Designing a minibinder against a Eubacteriales antirepressor protein

The target is an antirepressor C-terminal domain-containing protein, possibly just one domain of it: MNYVYRYYDLFIDLHHSTNLRTTAKELDVPERRFVRFLLERRFVYRAPSGCVLPYAKSANDGLFCVRDYYRNGHTGSYTLVTPKGKLHFAGLRDLILVTV

The starting binder is a helical protein of 86 residues: GSEQEAKFELAEELIDLIFENISEDELDEKVEKLFDKFDPLEESAVEVVYNLFMESVGIDDSSEEMERLFDRIIEKLKEYLEKKNQ

Predicted structure:
């Protein structure tokens, strides 16, 4: 069974970048496990502020985009997974699922 | 764990409450128990809770009710931290 058939069994939105929770839902994996996978495999790091941010390296090219926010006097950043990133992590779903 | 690890754990548990479909009264009770569990709380916990909200809820999943519960959590956290300064 090839990679394309597996995508048709999942509800992945390949037209929009989505936050980590929505991406995890689309991949049918637990959010906390997905985030732990990203941290352990060094796709992202968690800043002291709590932000999860992607490393600036070629292996991450196009997998994420970072947005800024302002809410009630607070500023910060959050990371979205791009359609390219979703396809990438869909191919790693088995590894995500065994992350404890 | 570390002081850093504790405030991330607190923030994760607080944000999870938004997804539990609980009333504001139930929210208040659970939030106060979490503050006691992780006491003493750092003022930087507010920033962490904001960032985790955007990570998990943000624009993609935000509803009027989720926004209201989040604002209530922040209000109570700030009140708790202010009481510690009295």

The site combines a helical patch carrying the target's Arg21, Glu31 and Arg32, strands carrying Arg46, Tyr69, Arg71, His74 and Tyr78, and a turn around Ser49. The binder lays its third helix across it, flanked by the first and fourth.

All structures and effects on binding here are a model's informed guesses, not measurements. Each candidate is compared with the working design, the best so far. Edited residues are the binder's, and the partners they touch are the target's.

What happens with arginine in place of Ser56 and tyrosine in place of Asp71? Ser56, in the third helix, touches Arg21 and hydrogen-bonds to Glu31. Asp71, in the fourth, forms a salt bridge with Arg71.

Prediction: The candidate ranks about level and is set aside. Arg56 pairs with Glu31 but sits near the positive Arg21 and Arg32, while Tyr71 trades the salt bridge for a hydrogen bond. Gains and costs may cancel.

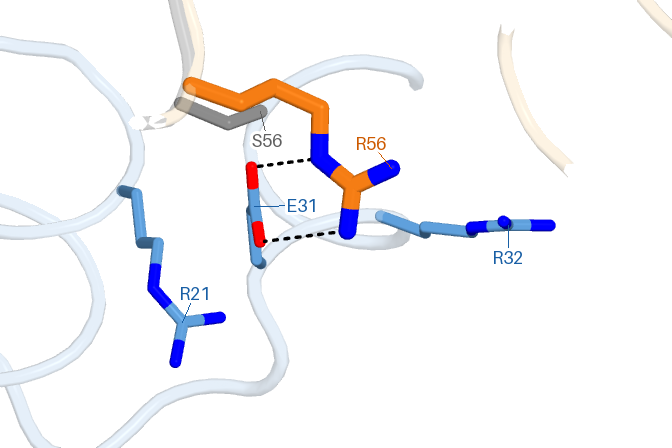
Arginine in place of Ser56 near Arg21, Glu31 and Arg32, with the old side chain gray, the new one orange and the target blue. Here and below, any dashes link polar atoms that lie close in one sampled model; some don't hold up in repeat predictions, and the text doesn't count them.

What about aspartate in place of Glu47, which rests against Ser49, with asparagine in place of Ser56, the partner of Glu31?

Prediction: The calculation disfavors the pair. The shorter Asp47 only grazes the target, and Asn56 makes a backbone hydrogen bond to Asn19 but lets go of Arg21 and Glu31. Either loss could matter.

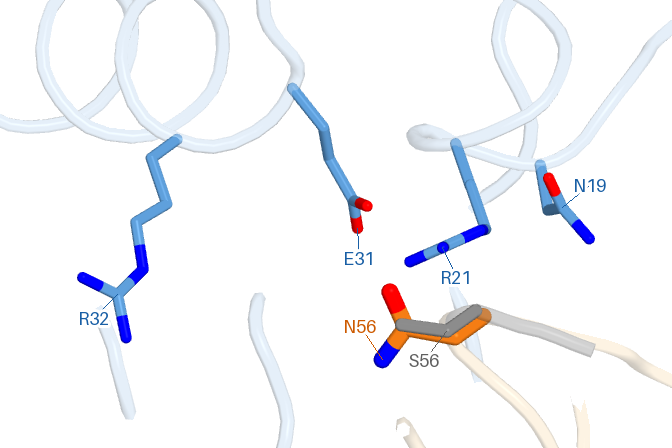
Asparagine in place of Ser56, with Asn19, Arg21, Glu31 and Arg32.

How does the binder fare with phenylalanine in place of Met54 and alanine in place of Ile59? Met54 lies against Tyr69 and Tyr78, while Ile59, in a loop, has no steady partner.

Prediction: The modelled interaction gets stronger, and this becomes the working design. Phe54 keeps the tyrosines and reaches Arg71, while Ala59 brushes Tyr78. A flat ring plausibly suits these aromatic and arginine neighbors, though either edit could be responsible.

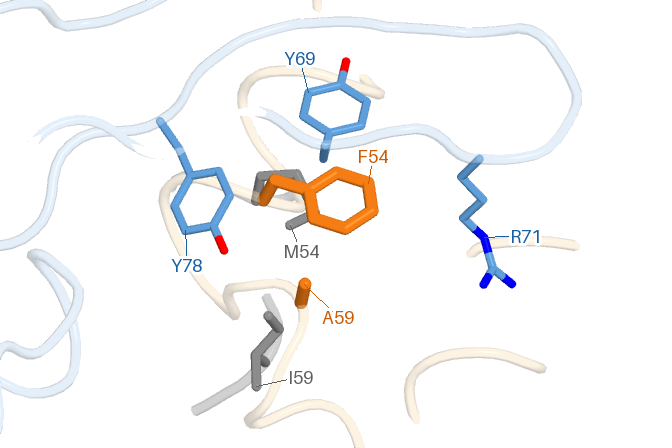
Phenylalanine in place of Met54 and alanine in place of Ile59, with Tyr69, Arg71 and Tyr78.

What does histidine in place of Phe54 do among Tyr69, Arg71 and Tyr78?

Prediction: The ranking is essentially unchanged, so phenylalanine stays. His54 packs against the same partners, suggesting that ring shape matters more here than hydrophobicity.

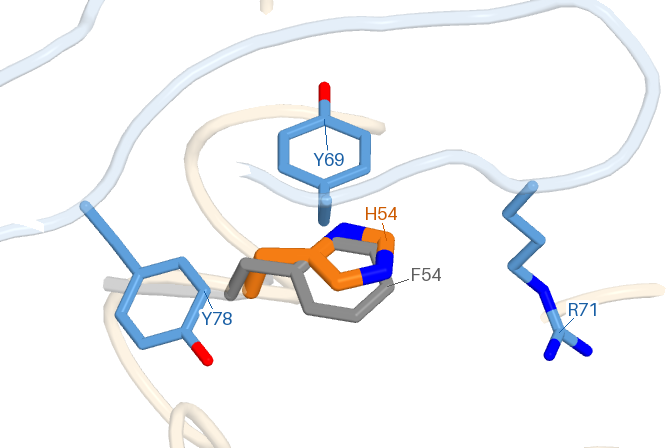
Histidine in place of Phe54, with Tyr69, Arg71 and Tyr78.

What follows from alanine in place of Asn51 and isoleucine in place of Phe54? Asn51, midway along the third helix, touches Cys51 and hydrogen-bonds to Tyr69 and the Ser49 backbone. Phe54 meets the tyrosines and Arg71.

Prediction: This candidate ranks far lower. Ala51 touches Gly50 and Cys51 but cannot make the amide's hydrogen bonds, and Ile54 misses Arg71. Both losses may contribute.

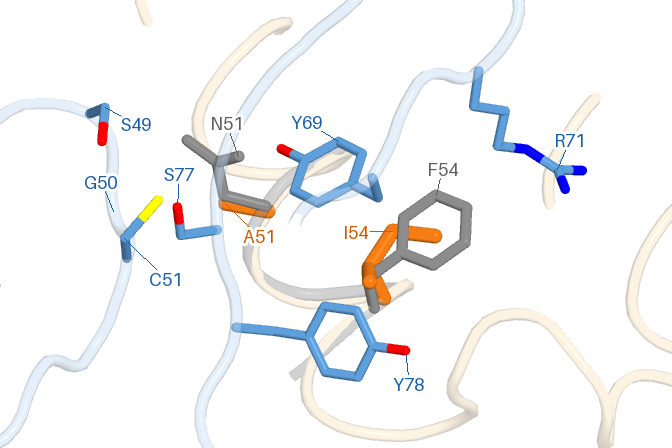
Alanine in place of Asn51 and isoleucine in place of Phe54, with Ser49, Cys51, Tyr69, Arg71 and Tyr78.

What about glutamate in place of Phe19 and threonine in place of Lys78? Phe19, in the first helix, leans on Arg21, and Lys78, in the fourth, skims His74.

Prediction: The edits are expected to reduce affinity. Glu19 gains a salt bridge with Arg21, and Thr78 has no steady contact. An exposed charge pair may be worth less than a ring against the arginine, but the edits are not separated.

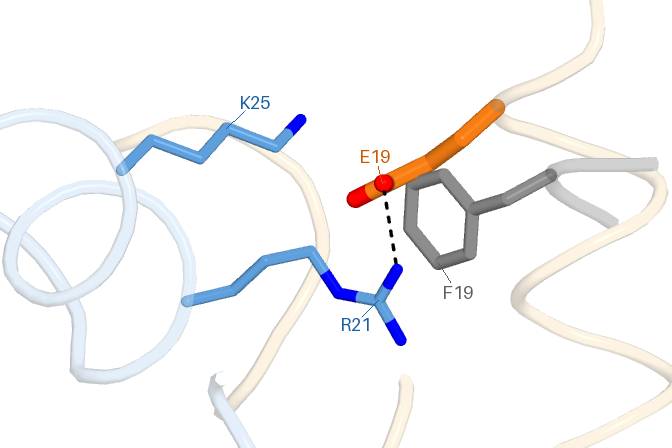
Glutamate in place of Phe19, with Arg21 and Lys25.

How does glutamate in place of Asp71, the salt-bridge partner of Arg71, compare?

Prediction: The calculation has no clear preference, and aspartate remains. Glu71 keeps the bridge and adds a hydrogen bond to Asn72, so the extra length seems tolerated in this setting.

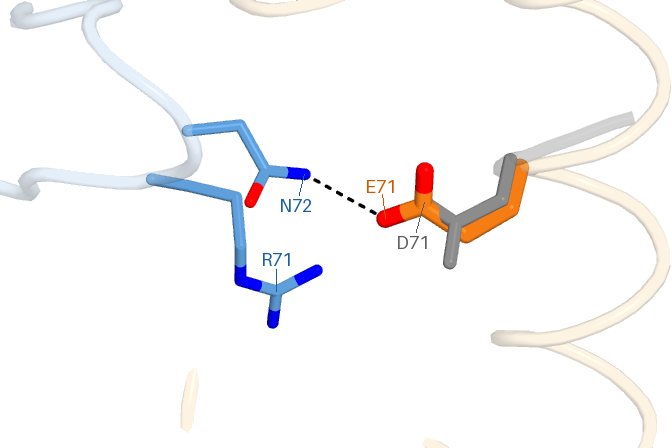
Glutamate in place of Asp71, with Arg71 and Asn72.

What comes of glutamine in place of Glu55 and isoleucine in place of Leu81? Glu55 packs against Leu20 and Val52 and pairs with Arg46. Leu81, in the fourth helix, makes no steady target contact.

Prediction: The candidate ranks higher, and both edits carry forward. Gln55 gives up the salt bridge, keeps the packing and hydrogen-bonds to the Val52 backbone. A neutral amide may be easier to bury beside hydrophobic residues. Ile81 stays off the interface, though an indirect effect is possible.

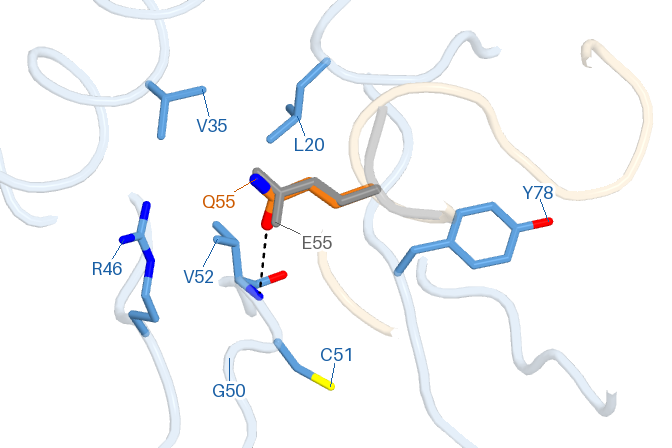
Glutamine in place of Glu55, with Leu20, Arg46 and Val52.

What happens with tryptophan in place of Phe19, against Arg21, and threonine in place of Asn51, which bonds to Ser49 and Tyr69?

Prediction: The modelled interaction gets weaker. Trp19 still lies on Arg21, whereas Thr51 touches Gly50 and Cys51 without the hydrogen bonds, making it the likelier cause.

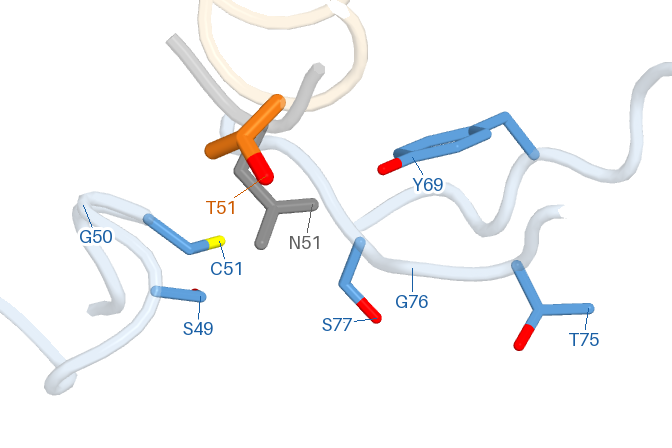
Threonine in place of Asn51, with Ser49, Gly50, Cys51 and Tyr69.

What about aspartate in place of Glu67, another fourth-helix residue paired with Arg71?

Prediction: The rank holds about steady, and Glu67 is kept. Asp67 retains the salt bridge and adds packing and a backbone hydrogen bond with Arg71. Either acid appears to serve.

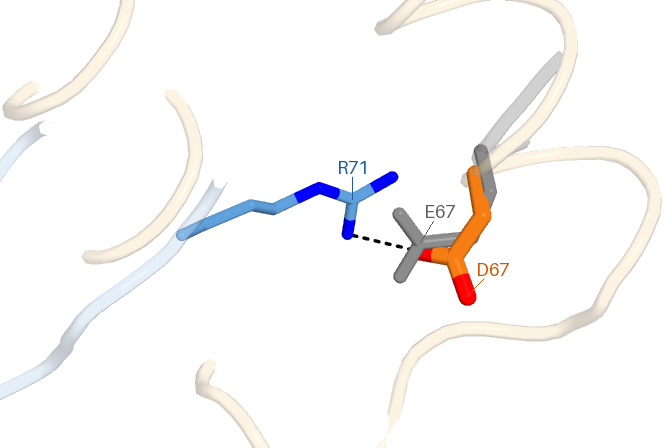
Aspartate in place of Glu67, with Arg71.

How does the design respond to leucine in place of Asn51, the link to Ser49 and Tyr69, and proline in place of Leu52, which touches Gly50?

Prediction: The calculation strongly disfavors it, and the model cannot place the binder reliably. With no contacts to interpret, general chemistry offers possible reasons: leucine lacks the polar amide, and proline tends to disrupt a helix.

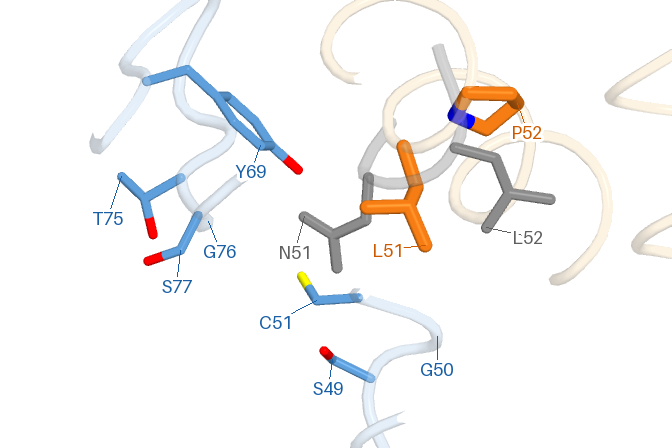
Leucine in place of Asn51 and proline in place of Leu52, with Ser49, Gly50, Cys51 and Tyr69.

What about leucine in place of Glu47 and isoleucine in place of Asn51? Both old residues meet Ser49, and Asn51 also holds Cys51 and Tyr69.

Prediction: A large reduction in affinity is expected, and the binding pose is again uncertain. No proline is involved this time, which strengthens the suspicion that losing Asn51 is costly, although Leu47 may share the blame.

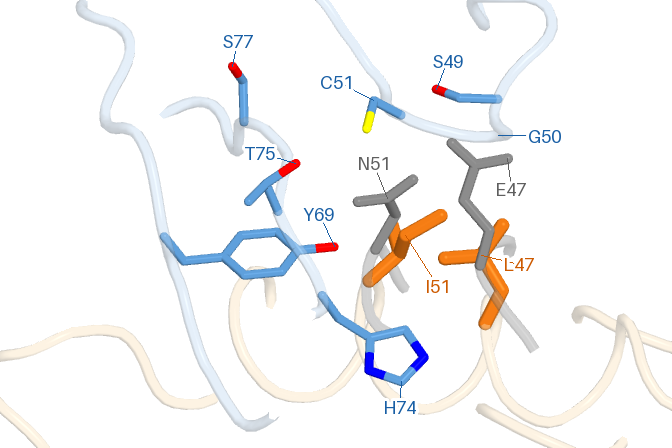
Leucine in place of Glu47 and isoleucine in place of Asn51, with Ser49, Tyr69 and His74.

What does isoleucine in place of Phe8 do? This first-helix ring covers Arg46, Pro48 and Gly50.

Prediction: The edit is expected to enhance affinity and joins the working design. Ile8 touches only Arg46, but hydrogen bonds appear elsewhere: the binder's Glu47 to His74, its Gln55 backbone to that of Leu20, and its Gly58 backbone to Asn19. The smaller side chain may let the binder settle differently.

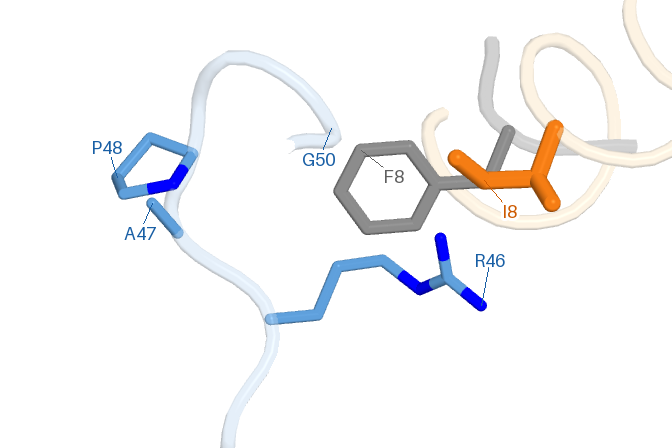
Isoleucine in place of Phe8, with Arg46, Pro48 and Gly50.

What follows from glutamine in place of Tyr50 and tryptophan in place of Ser56? Tyr50 packs against Tyr69, Arg71 and His74, while Ser56 meets Asn19, Arg21 and Glu31.

Prediction: The modelled interaction gets much weaker. Gln50 holds only His74. Trp56 spreads over Leu20, Arg21, Glu31 and Val35 but loses the hydrogen bond to Glu31, and the bonds that came with Ile8 vanish. The missing ring, the added bulk or both may shift the helix.

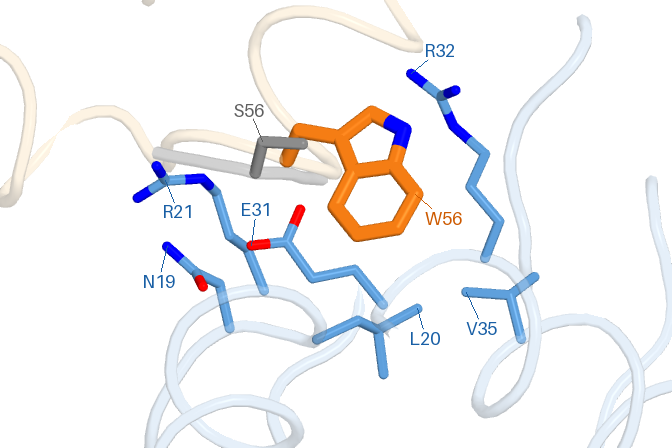
Tryptophan in place of Ser56, with Asn19, Leu20, Arg21, Glu31 and Val35.

How about glutamate in place of Ala59, which now touches Leu80, and leucine in place of Phe70, which lies on Arg71?

Prediction: This pair ranks lower. Glu59 makes a backbone hydrogen bond to Tyr78 but leaves Leu80, Leu70 has no steady partner, and the bonds gained with Ile8 disappear. Lost nonpolar packing at either position could explain it.

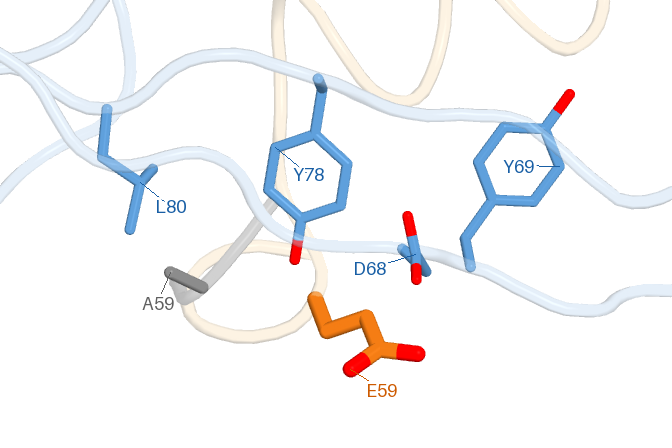
Glutamate in place of Ala59, with Tyr69, Tyr78 and Leu80.

What does glutamate in place of Asp71, still paired with Arg71, do in the current working design?

Prediction: It ranks far lower. Glu71 only grazes Arg71 and Asn72, and the binder's backbone bonds to Leu20 and Asn19 are lost. The same edit was neutral before Ile8, Gln55 and Ile81 arrived, so its effect seems to depend on context. The contacts do not fully explain so large a drop.

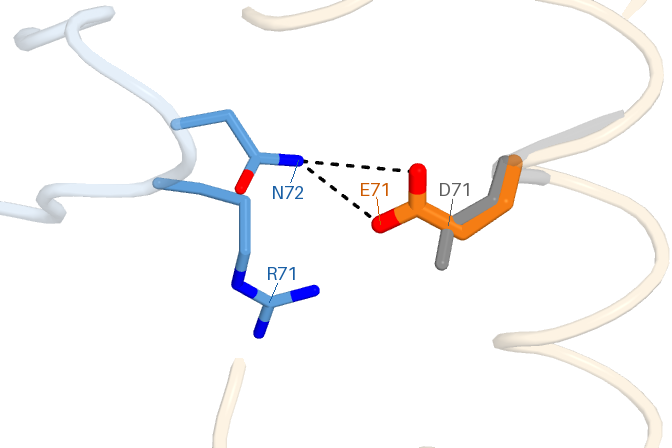
Glutamate in place of Asp71, with Arg71 and Asn72.

The best design overall carries Ile8, Phe54, Gln55, Ala59 and Ile81, and ranks far above the start with a confidently predicted interface: GSEQEAKIELAEELIDLIFENISEDELDEKVEKLFDKFDPLEESAVEVVYNLFFQSVGADDSSEEMERLFDRIIEKLKEYIEKKNQ

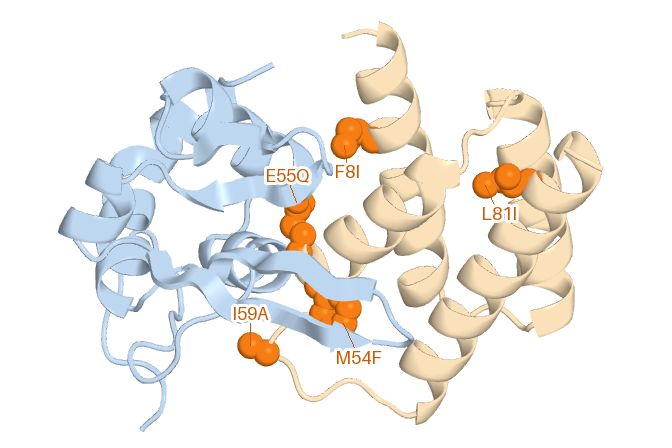
The final complex, with the target pale blue, the binder pale orange and the changed side chains as orange spheres.

What does this target want from a binder? The predictions favor an interface carried by the third helix: Asn51 hydrogen-bonding to Ser49 and Tyr69, rings at 50 and 54 against Tyr69 and Arg71, neutral glutamine at 55 beside Leu20, and serine at 56 bonding to Glu31. Around it, they favor isoleucine over phenylalanine at 8, a ring at 19 against Arg21, and alanine at 59 by Leu80. The target's Arg71 is best met by an acid at 67, phenylalanine at 70 and aspartate at 71.

The calculations argue against replacing Asn51, proline within the third helix, tryptophan at 56 and, in the final setting, glutamate at 71. Apart from those at 8 and 71, most of these preferences rest on paired edits and remain tentative.